# Mutational analysis of a minibinder against HypA

The surface covered by the binder on its target, the hydrogenase maturation factor HypA from Thermodesulfobacteriota, comprised one face of the N-terminal helix and the edge of a strand near the C-terminus.

Target sequence: MHEMSLVQGLIEQLVALAAEHDKQRILTVTVDIGPLSGVAIDSFQFAFDILSKENNLTNEASLTIINSPATFRCVQCGHEESAAVRPDQCSKCQESLLIPEGGDAITLNQVELE

Starting minibinder, 67 residues: QEPEYEVYLYRDGDGNPRFKIAEIEPDGRIIIFDVFPMPDGFPKSYQVKKFKSFDEALEEAEKILNQ

Predicted structure:
């Protein structure tokens, strides 16, 4: 499953981060899942709940998922709007073509370690 | 007692310079902010400087990245 692979990669990154800072346990993890990423939040959370229990570093960690809106830029007038879904029309000039900037990434925002 | 802040520099998977901020709690926990996009590799980083406030740490990190 796609989300299982993403979470496996996340746990590998958490292990590396803990080693860099000489820490032994992950307490909290905050992930920003972009609205254009194609990742199902519930599936990501479910995969984390399963895979995190297989590692002593992460077995008590709590995951927080946030959804920052994407920025859409009008090709006609350059107006930018923040939204989870591409607007049908630019609010300034009514142009229907708006191009997203970002919003397709999954970002590891914050990690608390001890 | 108040937390301390450290700024670390690293290069992401595309070679671009990035930073992270470590907030060091008096009890020894740390909180890492502005970590990298997933599923990126975890790059080597190095400590730049220590600060007494998050805003000072962020300001310095932004100066370094903007030249």
């Amino acid at each position: 499953m796609h989300e299982m692979s993403l979470v496996q990669g996340l746990i590998e990154q958490l292990v590396a981060l803990a080693a860099e800072h000489d820490k032994q346990r992950i307490l909290t993890v905050t992930v920003d899942i972009g609205p254009l990423s194609g990742v199902a939040i519930d599936s990501f959370q479910f995969a984390f709940d399963i895979l995190s229990k297989e590692n002593n570093l992460t077995n008590e960690a709590s995951l927080t998922i946030i959804n920052s809106p994407a920025t859409f830029r009008c090709v006609q007038c350059g107006h930018e709007e923040s939204a989870a879904v591409r607007p049908d029309q630019c609010s300034k000039c009514q142009e229907s073509l708006l191009i997203p900037e970002g919003g397709d990434a999954i970002t590891l925002n914050q990690v608390e370690l001890e | 007692q108040e937390p301390e802040y450290e700024v670390y520099l690293y290069r992401d998977g595309d070679g671009n310079p990035r930073f992270k901020i470590a907030e060091i709690e008096p009890d020894g926990r740390i909180i890492i902010f502005d970590v990298f996009p997933m599923p990126d590799g975890f790059p080597k980083s190095y400590q730049v400087k220590k600060f007494k406030s998050f805003d000072e740490a962020l300001e310095e990190a932004e100066k370094i990245l903007n030249q």

Each round mutated the current lead, the best design up to that point, and was judged against it. All structures and binding effects were model predictions, and experiments might show otherwise.

## 1. I31Y

The binder was modified through I31Y, and its predicted affinity fell sharply. Binder Ile31, in the third strand, had rested against target Gln110 and Glu112, whereas the variant could not be placed reliably. The larger ring may have fitted poorly beside the target strand.

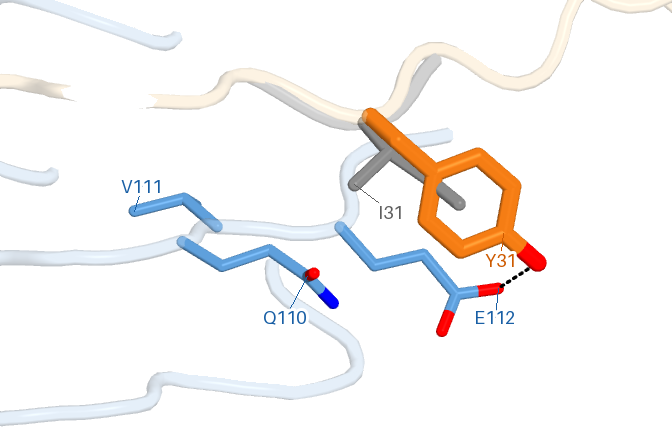
I31Y beside target Gln110, Val111 and Glu112, with the old side chain gray, the new one orange and target residues blue. The close-ups each come from a single predicted structure, whose polar contacts are dashed; a bond that most other predictions lack is treated as absent in the text.

## 2. I30V and V35A

The modelled interaction of the I30V/V35A variant kept the strength of the starting design, which remained the lead. Binder Val30 lost contact with target His21 but retained Lys23 and the backbone hydrogen bond to Leu113. Binder Val35 had only grazed the target strand, so shortening it probably cost little in this design.

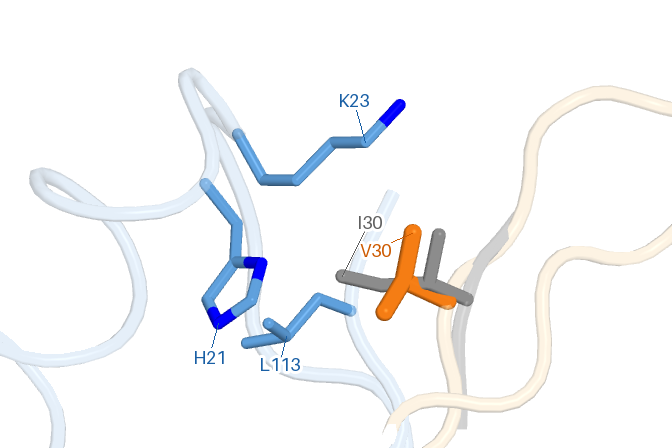
I30V with target His21, Lys23 and Leu113.

## 3. R29M and F42Y

The R29M/F42Y variant's predicted grip was looser than before. Binder Arg29 had lain against target Leu27 and formed a salt bridge with Glu112, while binder Phe42, in a loop, brushed target Gln13. Losing the charge pair was a plausible cause, but the mutations came together and yielded no dependable bound structure.

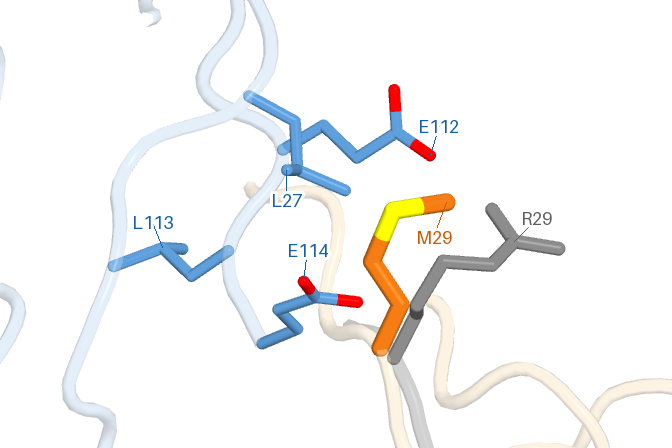
R29M laid onto the earlier design's pose, near target Leu27, Glu112 and Glu114.

## 4. I32L and P37F

With I32L and P37F, the binder's computed affinity rose greatly. Binder Leu32 preserved the contacts with target Leu17 and His21 and the backbone bond to Val111, and also reached Leu113. In the binder's loop, Pro37 had scarcely met the target, whereas Phe37 settled against target Leu6, Leu10, Ile106 and Leu108. Binder Arg29, Val35 and Phe36 also gained contacts with target Glu114, Leu17 and Gln13, respectively.

Fuller burial of the hydrophobic surface between helix and strand probably explained the gain, although neither mutation was tested alone. Both were carried forward.

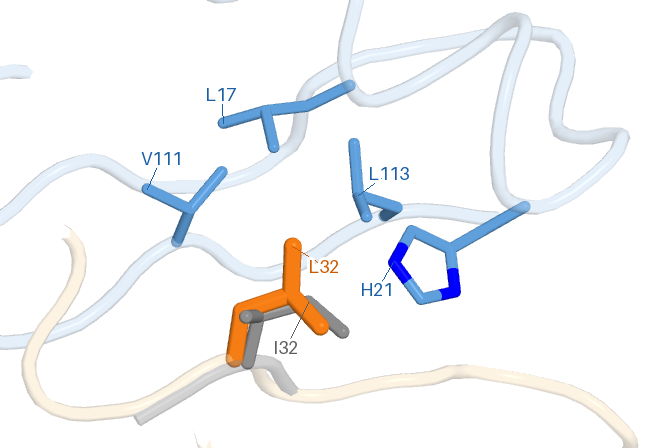
I32L among target Leu17, His21, Val111 and Leu113.

## 5. D34A and S45H

The D34A/S45H variant's predicted interaction lost strength against the current lead. Binder Ala34 maintained the backbone bond to target Asn109, but His45 in the binder's loop gave up serine's hydrogen bond to target Glu20. Binder Phe37 and Phe42 also slipped from target Leu108 and Leu17, respectively. Any of these losses could have contributed.

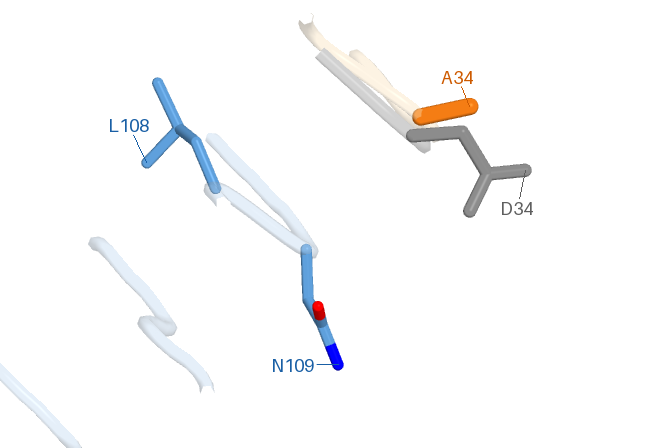
D34A beside target Leu108 and Asn109.

## 6. Y8R and F33Y

The Y8R/F33Y variant's modelled grip was tighter than before, and it became the lead. Arg8, in the binder's first strand, stayed against target His21 and added a salt bridge to Glu20. Binder Tyr33 lay on target Gln110 as phenylalanine had. Both side chains plausibly suited their polar neighbours, but the gain could not be assigned to either.

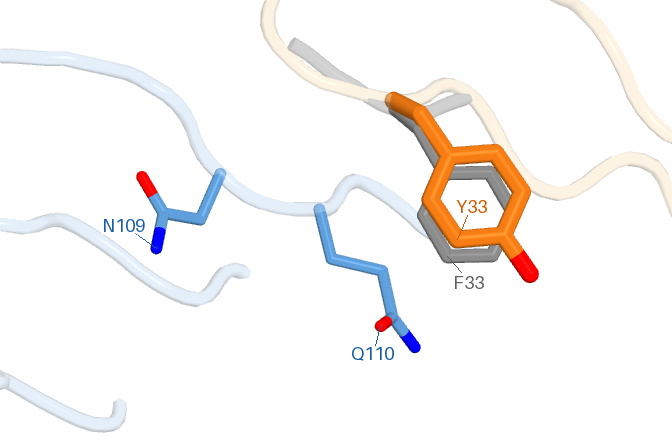
F33Y beside target Asn109 and Gln110.

## 7. M38Q and F42L

The binder's loop was altered through M38Q and F42L, and predicted affinity fell. Binder Gln38 preserved the backbone hydrogen bond to target Gln13. Binder Phe42 had covered target Gln13 and Leu17, whereas leucine only skimmed Gln13, perhaps lacking the ring's reach. Contacts from binder Asp34 and Phe37 to target Leu108 also disappeared.

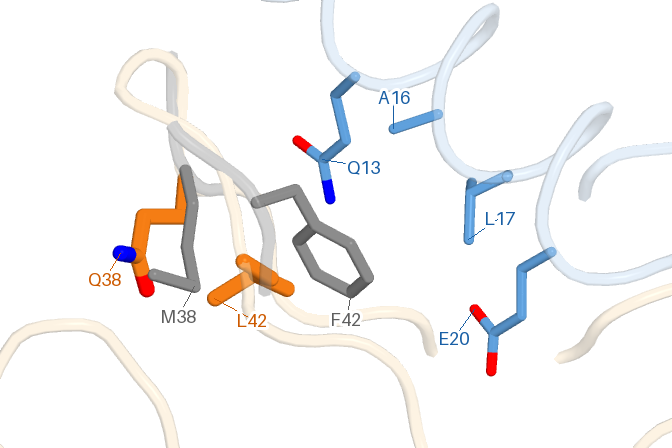
M38Q and F42L with target Gln13, Ala16, Leu17 and Glu20.

## 8. Y33F and V35S

The computed interaction of the Y33F/V35S variant was far weaker than the current lead's. Binder Phe33 still met target Gln110. Binder Val35 had by now become engaged, touching target Leu17 and Leu108 and pairing with the latter's backbone, while serine hardly reached Leu108. A small polar group probably suited this hydrophobic site poorly, though the reversion at binder position 33 may have contributed.

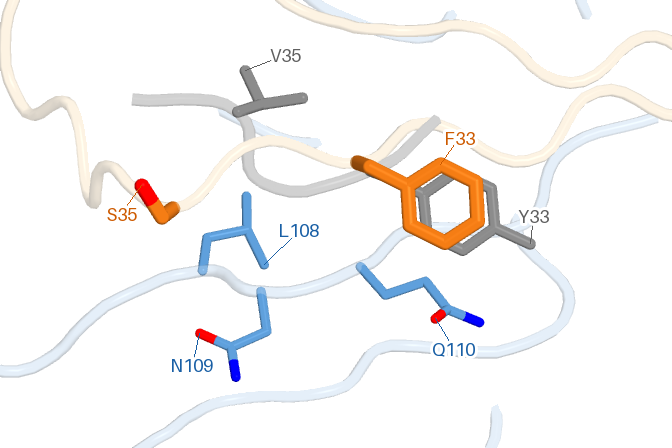
Y33F and V35S near target Leu108, Asn109 and Gln110, with the old binder laid onto the new pose.

## 9. A22H

The A22H variant's predicted grip was much looser than before. Ala22, in the binder's second strand, had been just within reach of target His21, and no reliable complex emerged after the mutation. There may have been too little room for an imidazole ring.

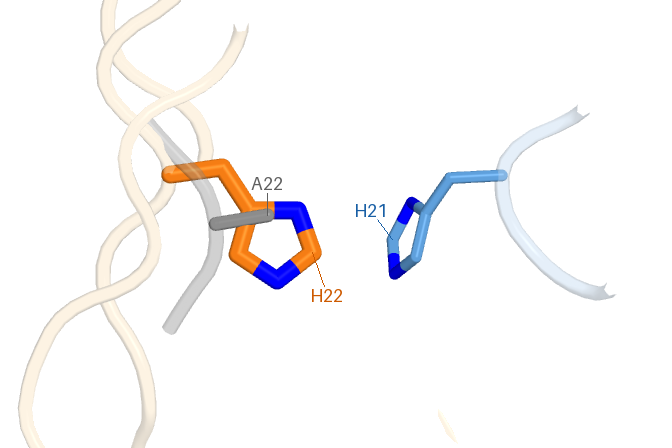
A22H near target His21.

## 10. K20Y

Through K20Y alone, the binder's predicted affinity rose. Lys20, in its second strand, had touched target Leu17 and formed a salt bridge with target Glu20. Tyrosine surrendered that bridge but lay against both Leu17 and His21 of the target, hydrogen bonding to the histidine. Binder Leu32 gained packing against target Val111, while binder Phe37 left target Leu108.

A ring with a polar tip apparently matched this partly hydrophobic, partly polar stretch of helix. The mutation was carried forward.

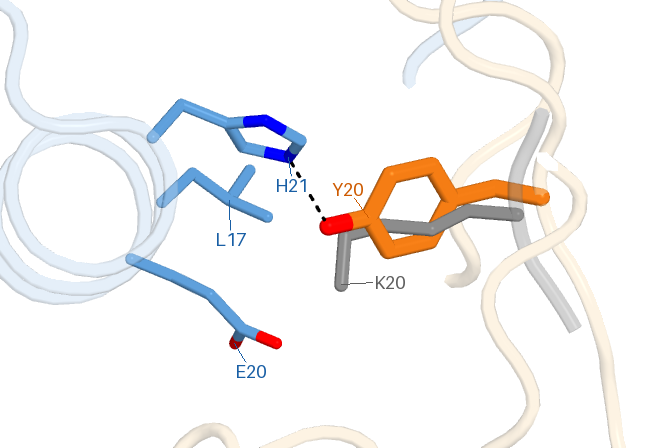
K20Y with target Leu17, Glu20 and His21.

## 11. V35N and F42W

The V35N/F42W variant's modelled interaction lost much strength against the current lead. Binder Asn35 forfeited valine's packing against target Leu17 and Leu108, and backbone pairing with Leu108 lapsed. Binder Trp42 met target Ala16 instead of Gln13 and Leu17. As in round 8, polarity at binder position 35 was a likely, though not isolated, cause.

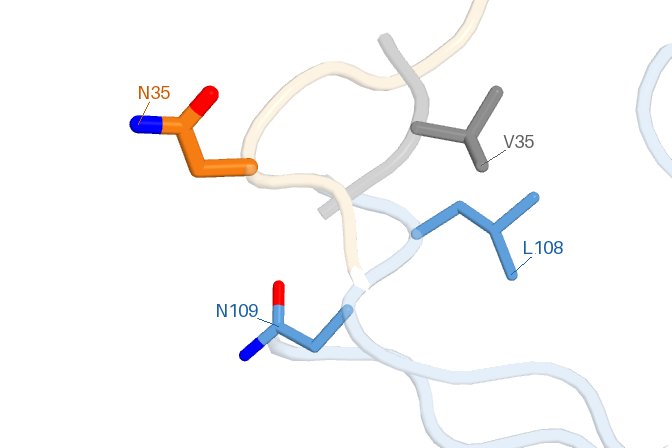
V35N near target Leu108 and Asn109, with the old binder laid onto the new pose.

## 12. Y33Q and F42Y

The Y33Q/F42Y variant was predicted to hold the target more loosely. Binder Gln33 only grazed target Gln110, where the ring had rested, and binder Tyr42 kept target Gln13 but exchanged Leu17 for Ala16. Poorer packing at either site could have accounted for the decline.

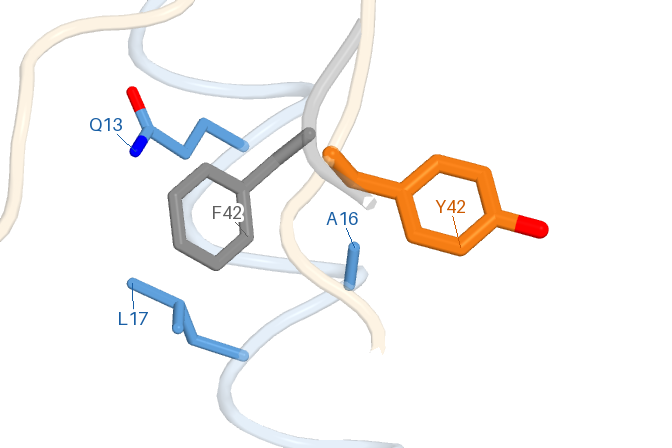
F42Y with target Gln13, Ala16 and Leu17.

## 13. R8T

The binder was modified through R8T, and its computed affinity held about steady. Threonine made no persistent contact, losing both the salt bridge to target Glu20 and the packing against His21. These interactions therefore seemed dispensable, at least with binder Tyr20 present. The current lead retained arginine.

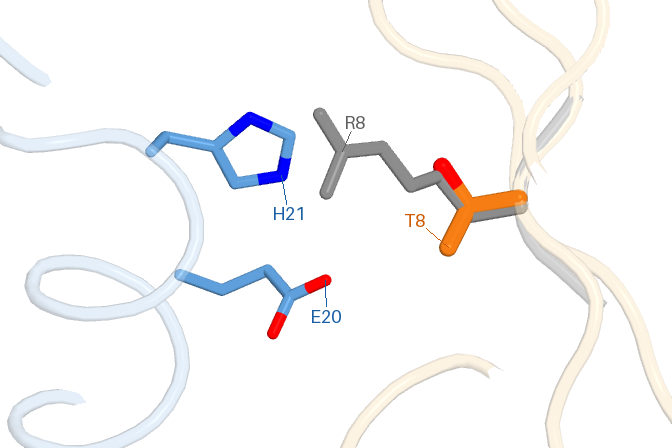
R8T near target Glu20 and His21.

## 14. L32P and F42I

The predicted interaction of the L32P/F42I variant weakened greatly, and its placement on the target was uncertain. Binder Leu32 had combined extensive packing with a backbone bond to target Val111. Proline lacks an amide hydrogen and probably disrupted this strand pairing, although removing the binder's Phe42 ring from target Gln13 and Leu17 may also have mattered.

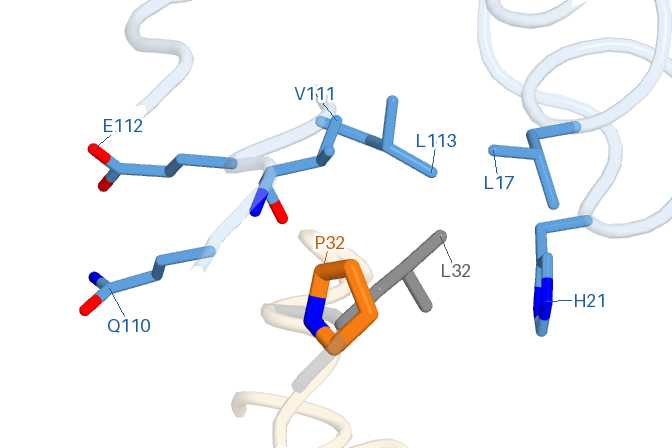
L32P laid onto the earlier design's pose, among target Leu17, His21, Val111 and Leu113.

## 15. Y20F and F37R

The Y20F/F37R variant's modelled grip was far looser than before. Lacking the hydroxyl, binder Phe20 lost the hydrogen bond to target His21 and most of its packing. Binder Arg37 touched target Ala105, abandoning Leu6, Leu10 and Ile106, a hydrophobic patch presumably inhospitable to charge. New contacts between binder Phe36 and target Leu108 evidently did not compensate.

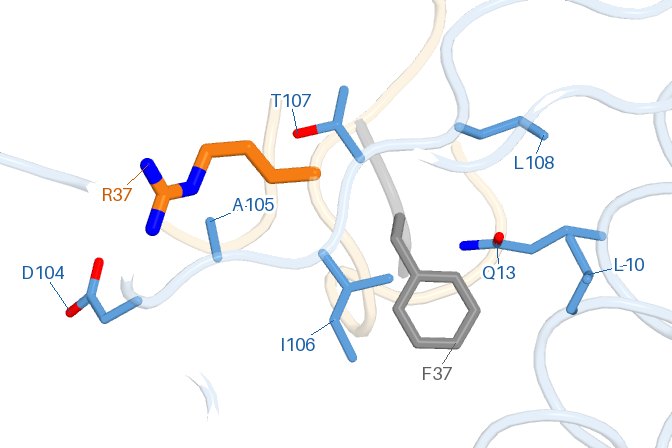
F37R near target Leu10, Ala105, Ile106 and Leu108.

## 16. I31E and P39K

With I31E and P39K, predicted affinity dropped steeply. Binder Glu31 placed a negative charge beside target Glu112, and Lys39 in the binder's loop lost proline's contact with target Gly9. Backbone bonds from binder Asp34 and Val35 to target Leu108 also vanished. Repulsion, a more flexible loop or both may have unsettled the pairing.

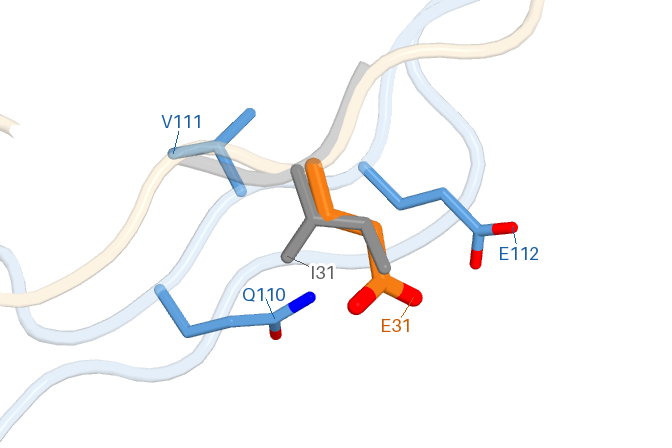
I31E beside target Gln110, Val111 and Glu112.

## 17. D34N

The D34N variant's computed interaction roughly matched that of the current lead, which was retained. Binder Asn34 made the same backbone bonds to target Leu108 and Asn109, suggesting that this position acted through its main chain and did not need a charge.

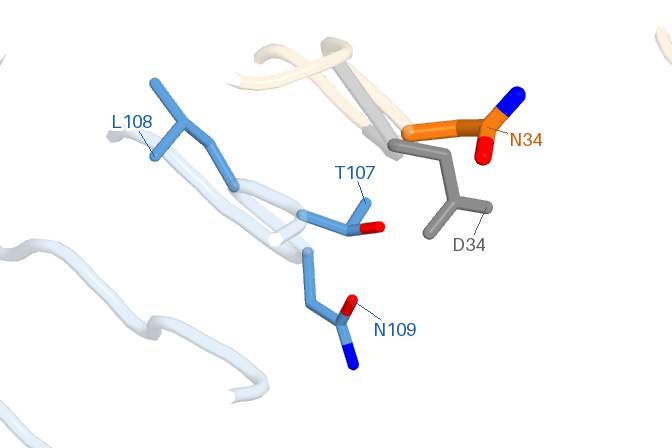
D34N with target Thr107, Leu108 and Asn109.

## 18. R29H

The R29H variant's predicted grip was looser than before. Binder His29 touched and hydrogen bonded to target Glu114, but arginine's salt bridge to target Glu112 was gone. Together with round 3, this suggested a preference for a long, positively charged side chain.

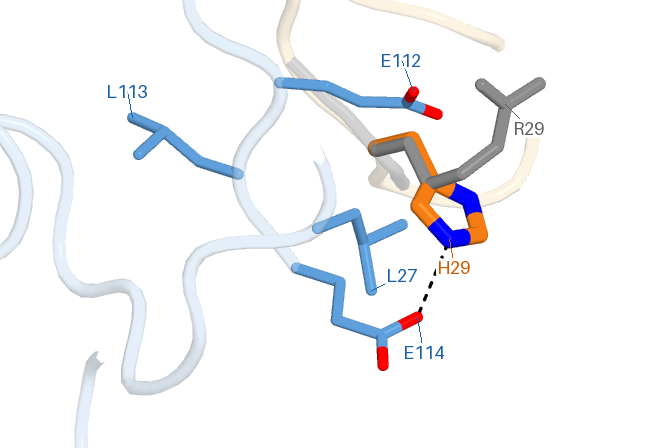
R29H near target Leu27, Glu112 and Glu114.

## The resulting design and the target's preferences

The best design arose in round 10 and carried Y8R, K20Y, I32L, F33Y and P37F. It was predicted to bind far better than the starting design, with a confidently modelled interface.

Final sequence: QEPEYEVRLYRDGDGNPRFYIAEIEPDGRIILYDVFFMPDGFPKSYQVKKFKSFDEALEEAEKILNQ

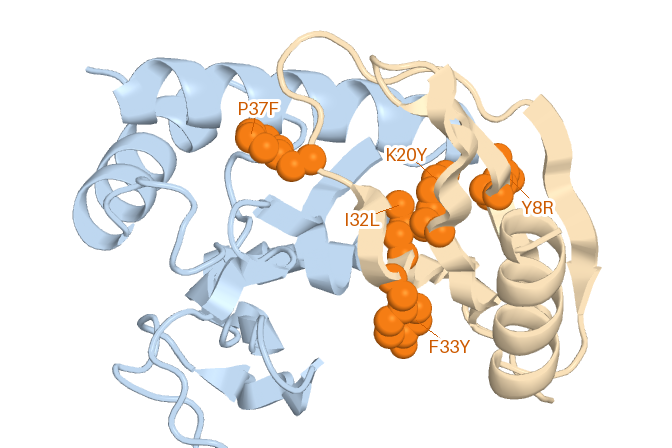
The final complex, with the target pale blue, the binder pale orange and side chains that differ from the start as orange spheres.

The predictions favored a binder that paired its backbone with the target's edge strand, through binder positions 30, 32, 34, 35 and 37, while filling the hydrophobic surface beside the helix. Binder Leu32, Val35 and Phe37 supplied much of that filling, with Phe42 against the helix and Tyr33 over target Gln110, although these assignments rested on paired mutations. Single mutations supported tyrosine at binder position 20, facing target Leu17 and His21, and arginine at binder position 29, facing target Glu112. The charges at binder positions 8 and 34 appeared optional.

The predictions disfavored binders with bulky rings at positions 22 or 31, an acid at 31, proline at 32, polar residues at 35 or a charge at 37. Every variant that replaced binder Phe42 also fared worse in the models, though always alongside another mutation.